Student: What is the target?

Tutor: It is a ribosomal protein S18 acetylase RimI-like enzyme, possibly just one domain of it. The binder is a nanobody of 115 residues.

Student: These are the starting sequences, each numbered sequentially rather than by an antibody scheme.

Target: MEYVVIEPDAVSEPNLRADLLDTWIAATDAGGSVGFTAPAPVHLVAETLDLALDRVAAGKDLLGVLHNGERYVGMGMLVSSNSPLNPHWRTVLRVMVHPKYQGGGAGRILMDGLRRSAVELGLEQLMLTVRDGNSLEQFYGKLGYRVVGTHPRAVRVAEDDYRDELMLVTDLT

Starting nanobody: QVQLVESGGGLVQAGGSLRLSCAASGFTFSISYMYWYRQAPGKEREWVAAIGRDGSIIEYADSVKGRFTISRDNAKNTVYLQMNSLKPEDTAVYYCYVYSSSGYWGQGTQVTVSA

This is the structural model for those sequences.
Amino acid sequence: MEYVVIEPDAVSEPNLRADLLDTWIAATDAGGSVGFTAPAPVHLVAETLDLALDRVAAGKDLLGVLHNGERYVGMGMLVSSNSPLNPHWRTVLRVMVHPKYQGGGAGRILMDGLRRSAVELGLEQLMLTVRDGNSLEQFYGKLGYRVVGTHPRAVRVAEDDYRDELMLVTDLT
Amino acid sequence: QVQLVESGGGLVQAGGSLRLSCAASGFTFSISYMYWYRQAPGKEREWVAAIGRDGSIIEYADSVKGRFTISRDNAKNTVYLQMNSLKPEDTAVYYCYVYSSSGYWGQGTQVTVSA
């Protein structure tokens, strides 16, 4: 299991997109907090992935992936803001590992790689959100993230089913 | 060059059937997700159906579910849309779409369903 940064000129590699799209659909259908609810809306996941890859190709966002020697099995992104006041930090988004390839510390390998990439970019801070009520706060806490806020009722996962989101940050300097 | 060429459109009466084809070239078809969209006059283009690379992942818009079937033949680099129980509301230009290095659209094929 290897962390790899996808360079802007490598985004067009066809196996990359196919593996990442399969991964996002599988993560969604397994109940992951990855921007959609099961059953995965395939065409919307594809549109979202395609827009995300366009930003990577344009050099705006960084894409880190996990490769197991045969295929890509995980992803995460460092997403930049359009604000001239935010050059020193990025949002960590779209963190997932394919359900069949989870375990053996895959999530830690991915997050450690994203942190190294953030340091290499000269970033001073990373921010992410997690849905409250999952153990993900403890996972990110062990990685040096701290809760700085709560966004009440930030997501609606079903009719009349709202969840809070916790805002977490980590300092890189 | 990526090319997508739709065919099989035409005029049909309500309750009838049509089969659309999209011949693809210039990219690795067998690992690409393929999509059908449609656009009625004066309306925004809307998604109709999606099919994954090995045919195991299939999705339909609610308005066509149960009436339309998407399929693919990777040996022929072709995606199909079988449209049954057609309604006047299905009247549109139908487009094949793929994302390879960027988004590519075919020129479209007209489907007209008369009352």

Where is the site?

Tutor: It covers helical stretches of the target from Arg17 to Ile25 and from Val42 to Asp50, rich in acidic side chains, plus loop residues including Ser12, Pro14, Asn15, Ala40 and Pro41. Every structure and binding outcome here is a computed prediction, and none is measured.

Student: One variant combines p.Tyr33Phe and p.Ala50Gln. The binder's Tyr33, in CDR1, rests against the target's Leu21, Ile25 and Val42 and hydrogen-bonds to Asp22. Its Ala50, in CDR2, only grazes Val42. Does this weaken or strengthen the predicted association?

Tutor: It weakens it greatly, leaving no reliable pose. Phenylalanine lacks the hydroxyl for Asp22, and glutamine may crowd the space beside Val42, but this variant cannot separate those effects. The starting design remains the running best.

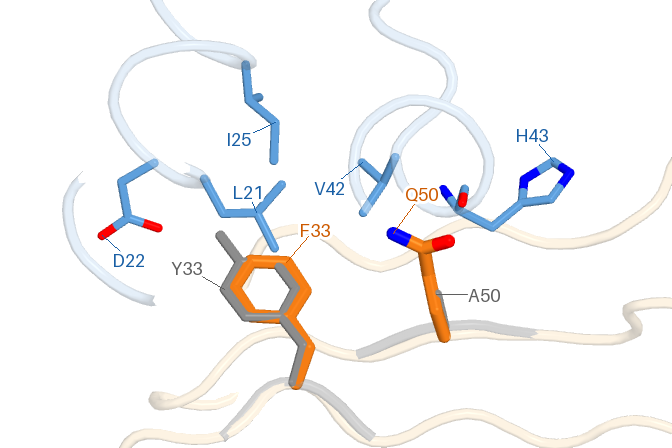
Substitutions p.Tyr33Phe and p.Ala50Gln are overlaid on the earlier pose, with old side chains gray, new ones orange, and target Leu21, Asp22, Ile25, Val42 and His43 blue. Each close-up shows one of several predicted models, with close polar atoms joined by dashes; the text follows the consensus of the predictions, so the two can differ.

Student: The binder's Glu59, in CDR2, lies against Pro41 and Val42 and hydrogen-bonds to the Val42 and His43 backbone and the His43 side chain. Its Ser100, in CDR3, has no steady contact. Would p.Glu59Gln with p.Ser100Tyr make the binder better?

Tutor: Probably, yes, and both are carried forward. Gln59 hydrogen-bonds to the target's backbone at Ala40 and Val42 and still leans on Val42, while Tyr100 reaches Pro14. The binder's Ile57 loses touch with Val42. An amide can donate hydrogen bonds where a carboxylate only accepts them, and aromatic rings sit well against proline, so either substitution could be responsible.

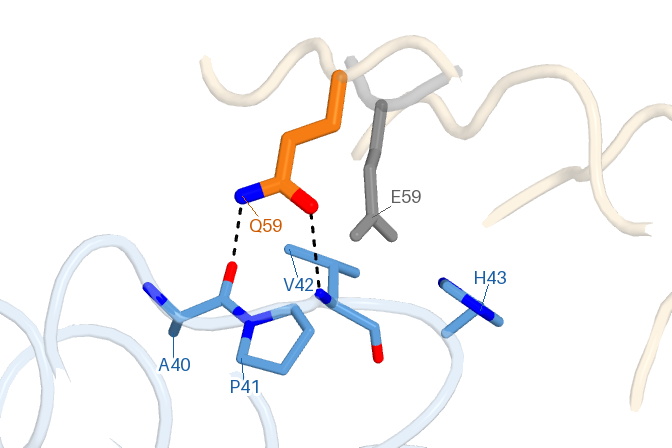
Substitution p.Glu59Gln is shown with target Ala40, Pro41, Val42 and His43.

Student: The binder's Arg53, in CDR2, touches Ala18 and forms salt bridges with Asp19 and Asp22, though it is also near the target's positive Arg71. Compared with the running best, does p.Arg53Tyr improve predicted binding?

Tutor: No, it declines sharply, and the model finds no convincing placement. Tyrosine cannot form salt bridges, and those probably matter more than any repulsion from Arg71. Arg53 stays.

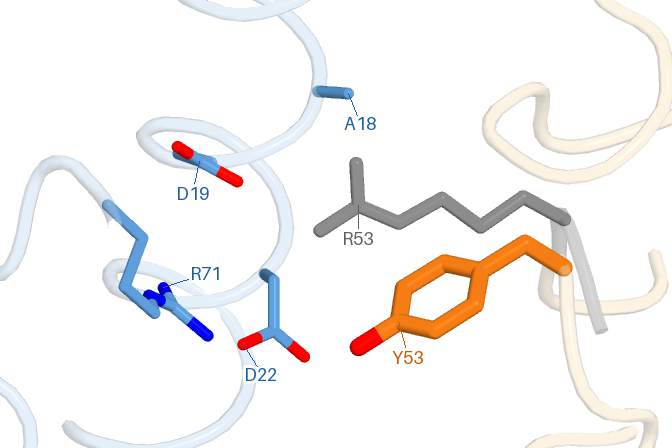
Substitution p.Arg53Tyr is shown with target Ala18, Asp19, Asp22 and Arg71.

Student: Take p.Tyr33Phe alone, at the tyrosine that meets Leu21, Ile25, Val42 and Asp22. Does it retain, exceed or fall short of the running best's predicted binding?

Tutor: It falls short. The ring keeps its hydrophobic contacts, but the hydrogen bond to Asp22 is gone, which suggests the hydroxyl matters. Tyr33 stays. The drop is milder than with p.Ala50Gln included, hinting that Gln50 adds harm, although the backgrounds differ.

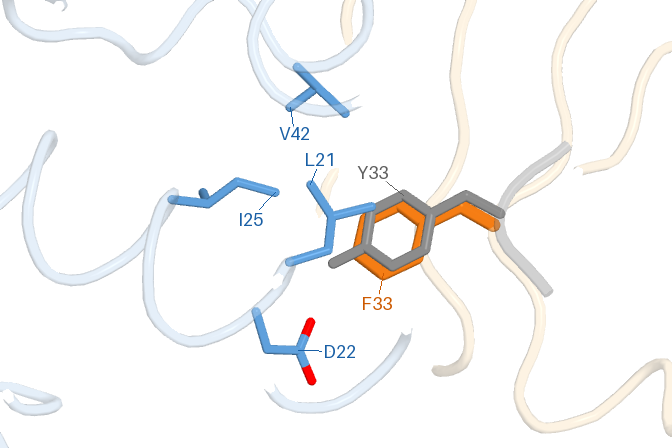
Substitution p.Tyr33Phe is shown with target Leu21, Asp22, Ile25 and Val42.

Student: In CDR3, the binder's Tyr99 sits against Arg17 and Asp50 and hydrogen-bonds to Asp54. Does p.Tyr99Gln weaken or strengthen the modelled association?

Tutor: It strengthens it, giving a new running best. Gln99 nestles against Ala46 and Asp50 and hydrogen-bonds to Asp50. The backbone of the binder's Tyr100 and Ser101 now bonds to Arg17, and its Tyr35 gains contact with Val42, while Ile57 leaves Ile25. The slimmer amide seems to suit Asp50 and may free Arg17 to meet the CDR3 backbone.

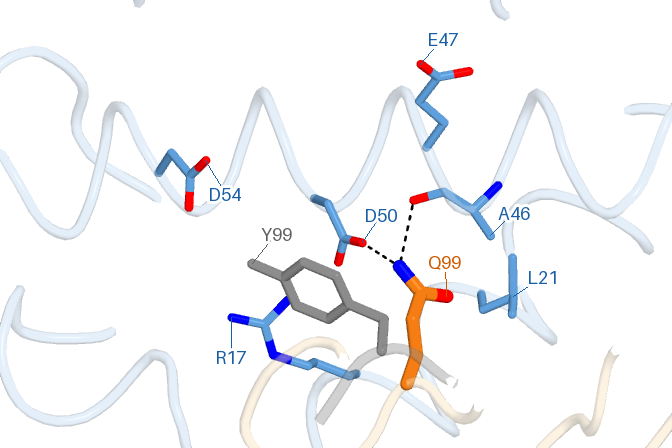
Substitution p.Tyr99Gln is shown with target Arg17, Ala46, Asp50 and Asp54.

Student: The binder's Tyr33 still bridges the hydrophobic patch and Asp22, and Gln99 engages Ala46 and Asp50. Would p.Tyr33His with p.Gln99Tyr make the binder better?

Tutor: Probably not; it looks far worse, with no dependable pose, and neither is kept. Returning to Tyr99 undoes a predicted gain, but earlier designs dock with that residue, so suspicion also falls on His33.

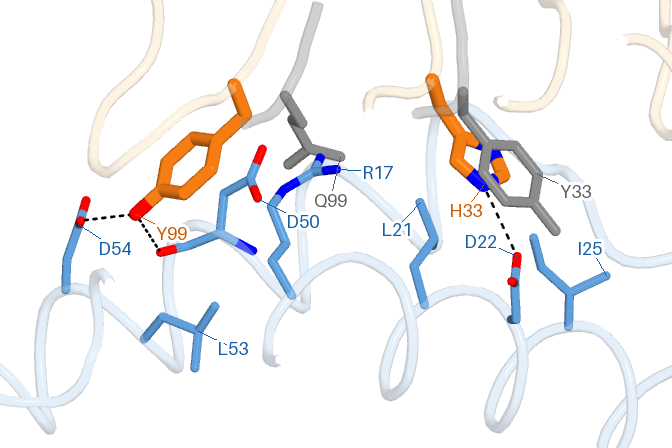
Substitutions p.Tyr33His and p.Gln99Tyr are shown with target Arg17, Leu21, Asp22, Ile25, Asp50 and Asp54.

Student: The binder's Ser32, in CDR1, makes no lasting contact. Compared with the running best, does p.Ser32Asn improve predicted binding?

Tutor: No, it is on a par, so the running best stands. Asn32 just brushes Ala18. The binder's Ile31 gains contact with Ala18 and its Ala50 with Val42, while Arg53 trades packing against Ala18 for a hydrogen bond to that residue's backbone. These look like small adjustments with little net effect.

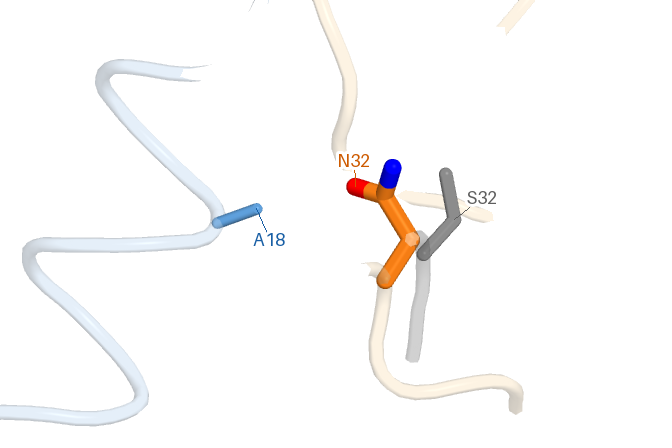
Substitution p.Ser32Asn is shown with target Ala18.

Student: Now p.Tyr33His alone replaces the ring that covers Leu21, Ile25 and Val42 and bonds to Asp22. Does it retain, exceed or fall short of the running best's predicted binding?

Tutor: It falls far short, without a trustworthy pose, so Tyr33 stays. Histidine is smaller and more polar, and probably neither covers the hydrophobic patch nor reaches Asp22 well. That fits the milder loss with phenylalanine, which preserves the packing.

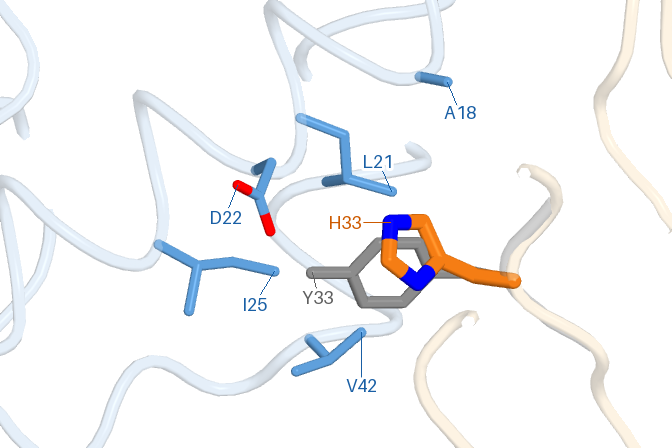
Substitution p.Tyr33His is overlaid on the earlier pose with target Leu21, Asp22, Ile25 and Val42.

Student: The binder's Ile31, in CDR1, contacts Pro14 and Asn15, Arg53 pairs with Asp19 and Asp22, and Gln59 bonds to the Ala40 and Val42 backbone. Do p.Ile31Trp, p.Arg53Asn and p.Gln59Phe together weaken or strengthen the predicted association?

Tutor: They weaken it severely. No clear pose emerges, and none is kept. Asn53 lacks the charge, Phe59 lacks the amide, and Trp31 adds bulk. Any could contribute, so the blame cannot be assigned.

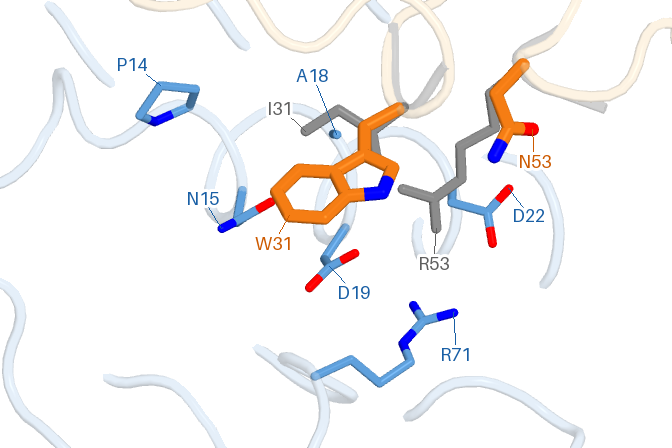
Substitutions p.Arg53Asn and p.Ile31Trp are overlaid on the earlier pose with target Pro14, Asn15, Asp19 and Asp22.

Student: The binder's Ser101, in CDR3, touches the target's Ser12, and its backbone hydrogen-bonds to Arg17. Would p.Ser101Arg make the binder better?

Tutor: Probably not; it looks much worse, and Ser101 stays. Arg101 still meets Ser12, but its backbone bond to Arg17 disappears, as does that of Tyr100. A long, positive side chain near the target's own arginine may push the loop out of position.

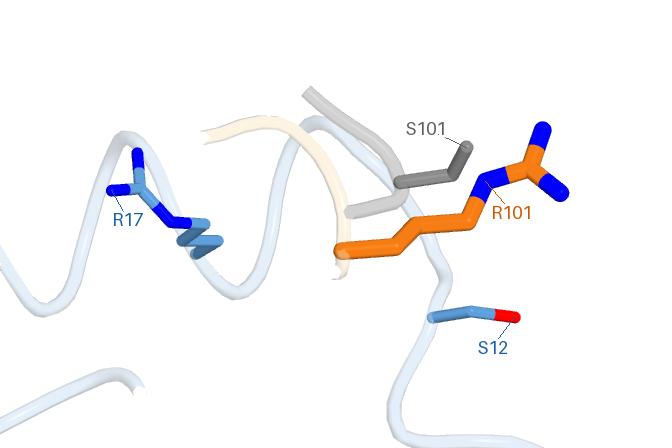
Substitution p.Ser101Arg is shown with target Ser12 and Arg17.

Student: With the binder's Arg53 at Asp19 and Asp22, and its Ser101 at Ser12 and Arg17, does p.Arg53Gln plus p.Ser101Leu improve predicted binding over the running best?

Tutor: No, it declines steeply, with no credible placement, and both are dropped. Glutamine is polar but uncharged, so it cannot supply the salt bridges, and leucine may be too bulky at 101. Substitutions at each position already do badly alone, so either could explain this.

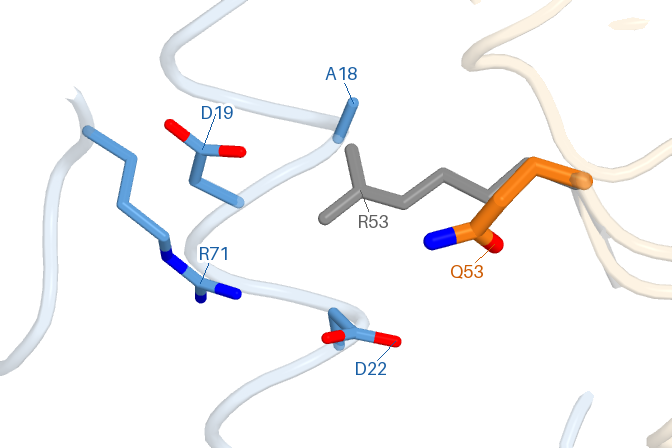
Substitution p.Arg53Gln is overlaid on the earlier pose with target Ala18, Asp19, Asp22 and Arg71.

Student: Another variant combines p.Gln59Glu, p.Gln99Tyr and p.Ser102Arg. The binder's Gln59 holds the Ala40 and Val42 backbone, Gln99 bonds to Asp50, and Ser102, in CDR3, skims Arg17. Does it retain, exceed or fall short of the running best's predicted binding?

Tutor: It falls well short and is set aside. Glu59 and Tyr99 resume their original contacts, and Arg102 finds no steady partner. The CDR3 backbone bonds to Arg17 vanish, as does Tyr35's contact with Val42, though Ile57 regains Ile25. The reversions plausibly account for the loss, but Arg102's share is unknown.

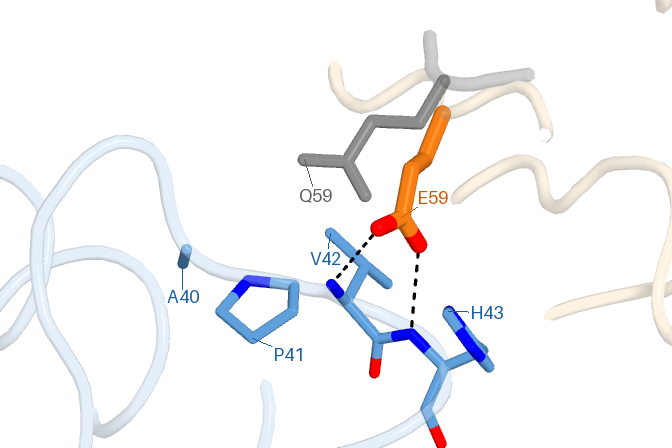
Substitution p.Gln59Glu is shown with target Ala40, Pro41, Val42 and His43.

Student: The binder's Ile31 lies against Pro14 and Asn15. Does p.Ile31Asn weaken or strengthen the modelled association?

Tutor: It strengthens it, and Asn31 joins the running best. The new amide hydrogen-bonds to the target's Asn15 in place of the old packing, and the binder's Ile57 returns to Ile25. A small polar side chain seems to suit this loop better than a hydrophobic one.

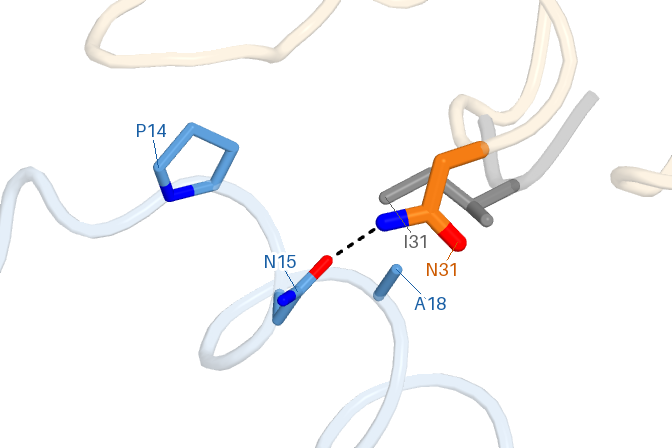
Substitution p.Ile31Asn is shown with target Pro14, Asn15 and Ala18.

Student: The binder's Gln59 leans on Val42 and bonds to the backbone there and at Ala40. Would p.Gln59Trp make the binder better?

Tutor: Probably not; it looks far worse, and the model cannot settle on a pose. Gln59 stays. Glutamine and glutamate both dock with hydrogen bonds to this stretch of backbone, which a bulky, rigid indole probably cannot reproduce.

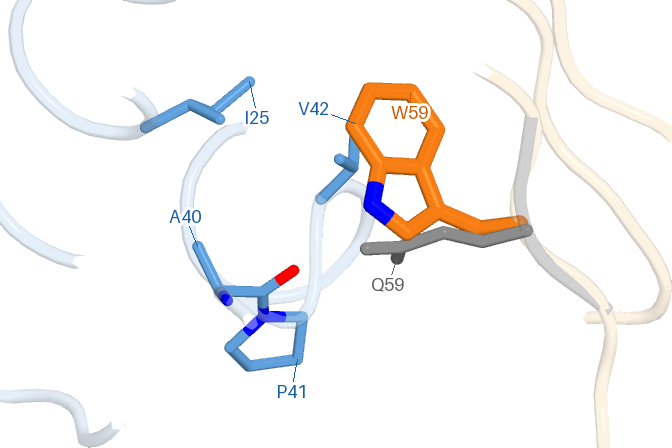
Substitution p.Gln59Trp is overlaid on the earlier pose with target Ile25, Ala40, Pro41 and Val42.

Student: The binder's Ser32 and its CDR2 residue Ile58 have no steady contacts, and Ser102 only skims Arg17. Compared with the running best, do p.Ser32Asn, p.Ile58Thr and p.Ser102Arg together improve predicted binding?

Tutor: Yes, it improves, and all three are carried forward. Asn32 grazes Ala18, Thr58 has no steady partner, and Arg102 brushes Arg17. Arg53 shifts its packing from Ala18 to Asp22, Ile57 leaves Ile25, and Tyr100 loses its backbone bond to Arg17. These contacts do not explain the gain, and no single substitution can be credited.

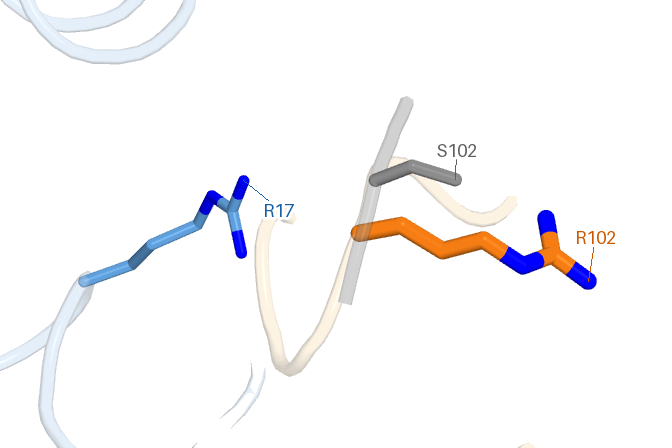
Substitution p.Ser102Arg is shown with target Arg17.

Student: Which design is best overall?

Tutor: That last variant, which is predicted to bind far better than the start, with a confidently modelled interface. It carries p.Ile31Asn, p.Ser32Asn, p.Ile58Thr, p.Glu59Gln, p.Tyr99Gln, p.Ser100Tyr and p.Ser102Arg.

Final nanobody: QVQLVESGGGLVQAGGSLRLSCAASGFTFSNNYMYWYRQAPGKEREWVAAIGRDGSITQYADSVKGRFTISRDNAKNTVYLQMNSLKPEDTAVYYCYVQYSRGYWGQGTQVTVSA

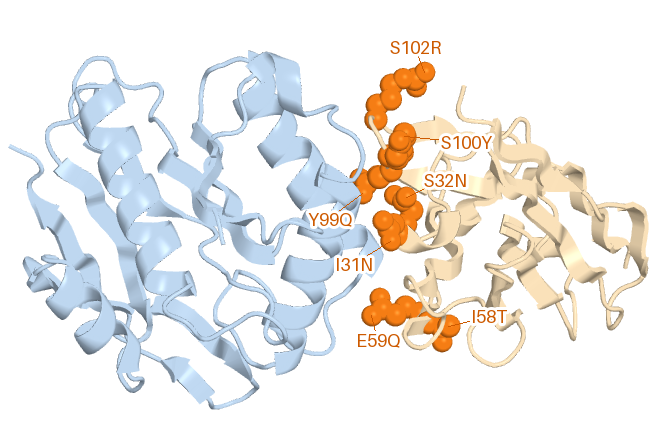
The whole final complex is shown with the target pale blue, the binder pale orange, and side chains that differ from the start as orange spheres.

Student: What does this target want from a binder?

Tutor: The predictions favor tyrosine at binder position 33, with its ring on Leu21, Ile25 and Val42 and its hydroxyl at Asp22, and arginine at 53 to pair with Asp19 and Asp22. They favor glutamine at 99 for Ala46 and Asp50, and a small serine at 101, whose backbone meets Arg17. Gln59 on the Ala40 and Val42 backbone and Tyr100 on Pro14 are favored as a pair. Asparagine is preferred to isoleucine at 31, although its bond to Asn15 is not a steady feature of the final model. The binder's Tyr35, Trp47 and Ala50 complete the packing around Val42 and His43.

The predictions argue against removing the hydroxyl or shrinking the ring at 33, losing the positive charge at 53, placing a large aromatic at 59, restoring tyrosine at 99, or putting arginine at 101 beside the target's Arg17.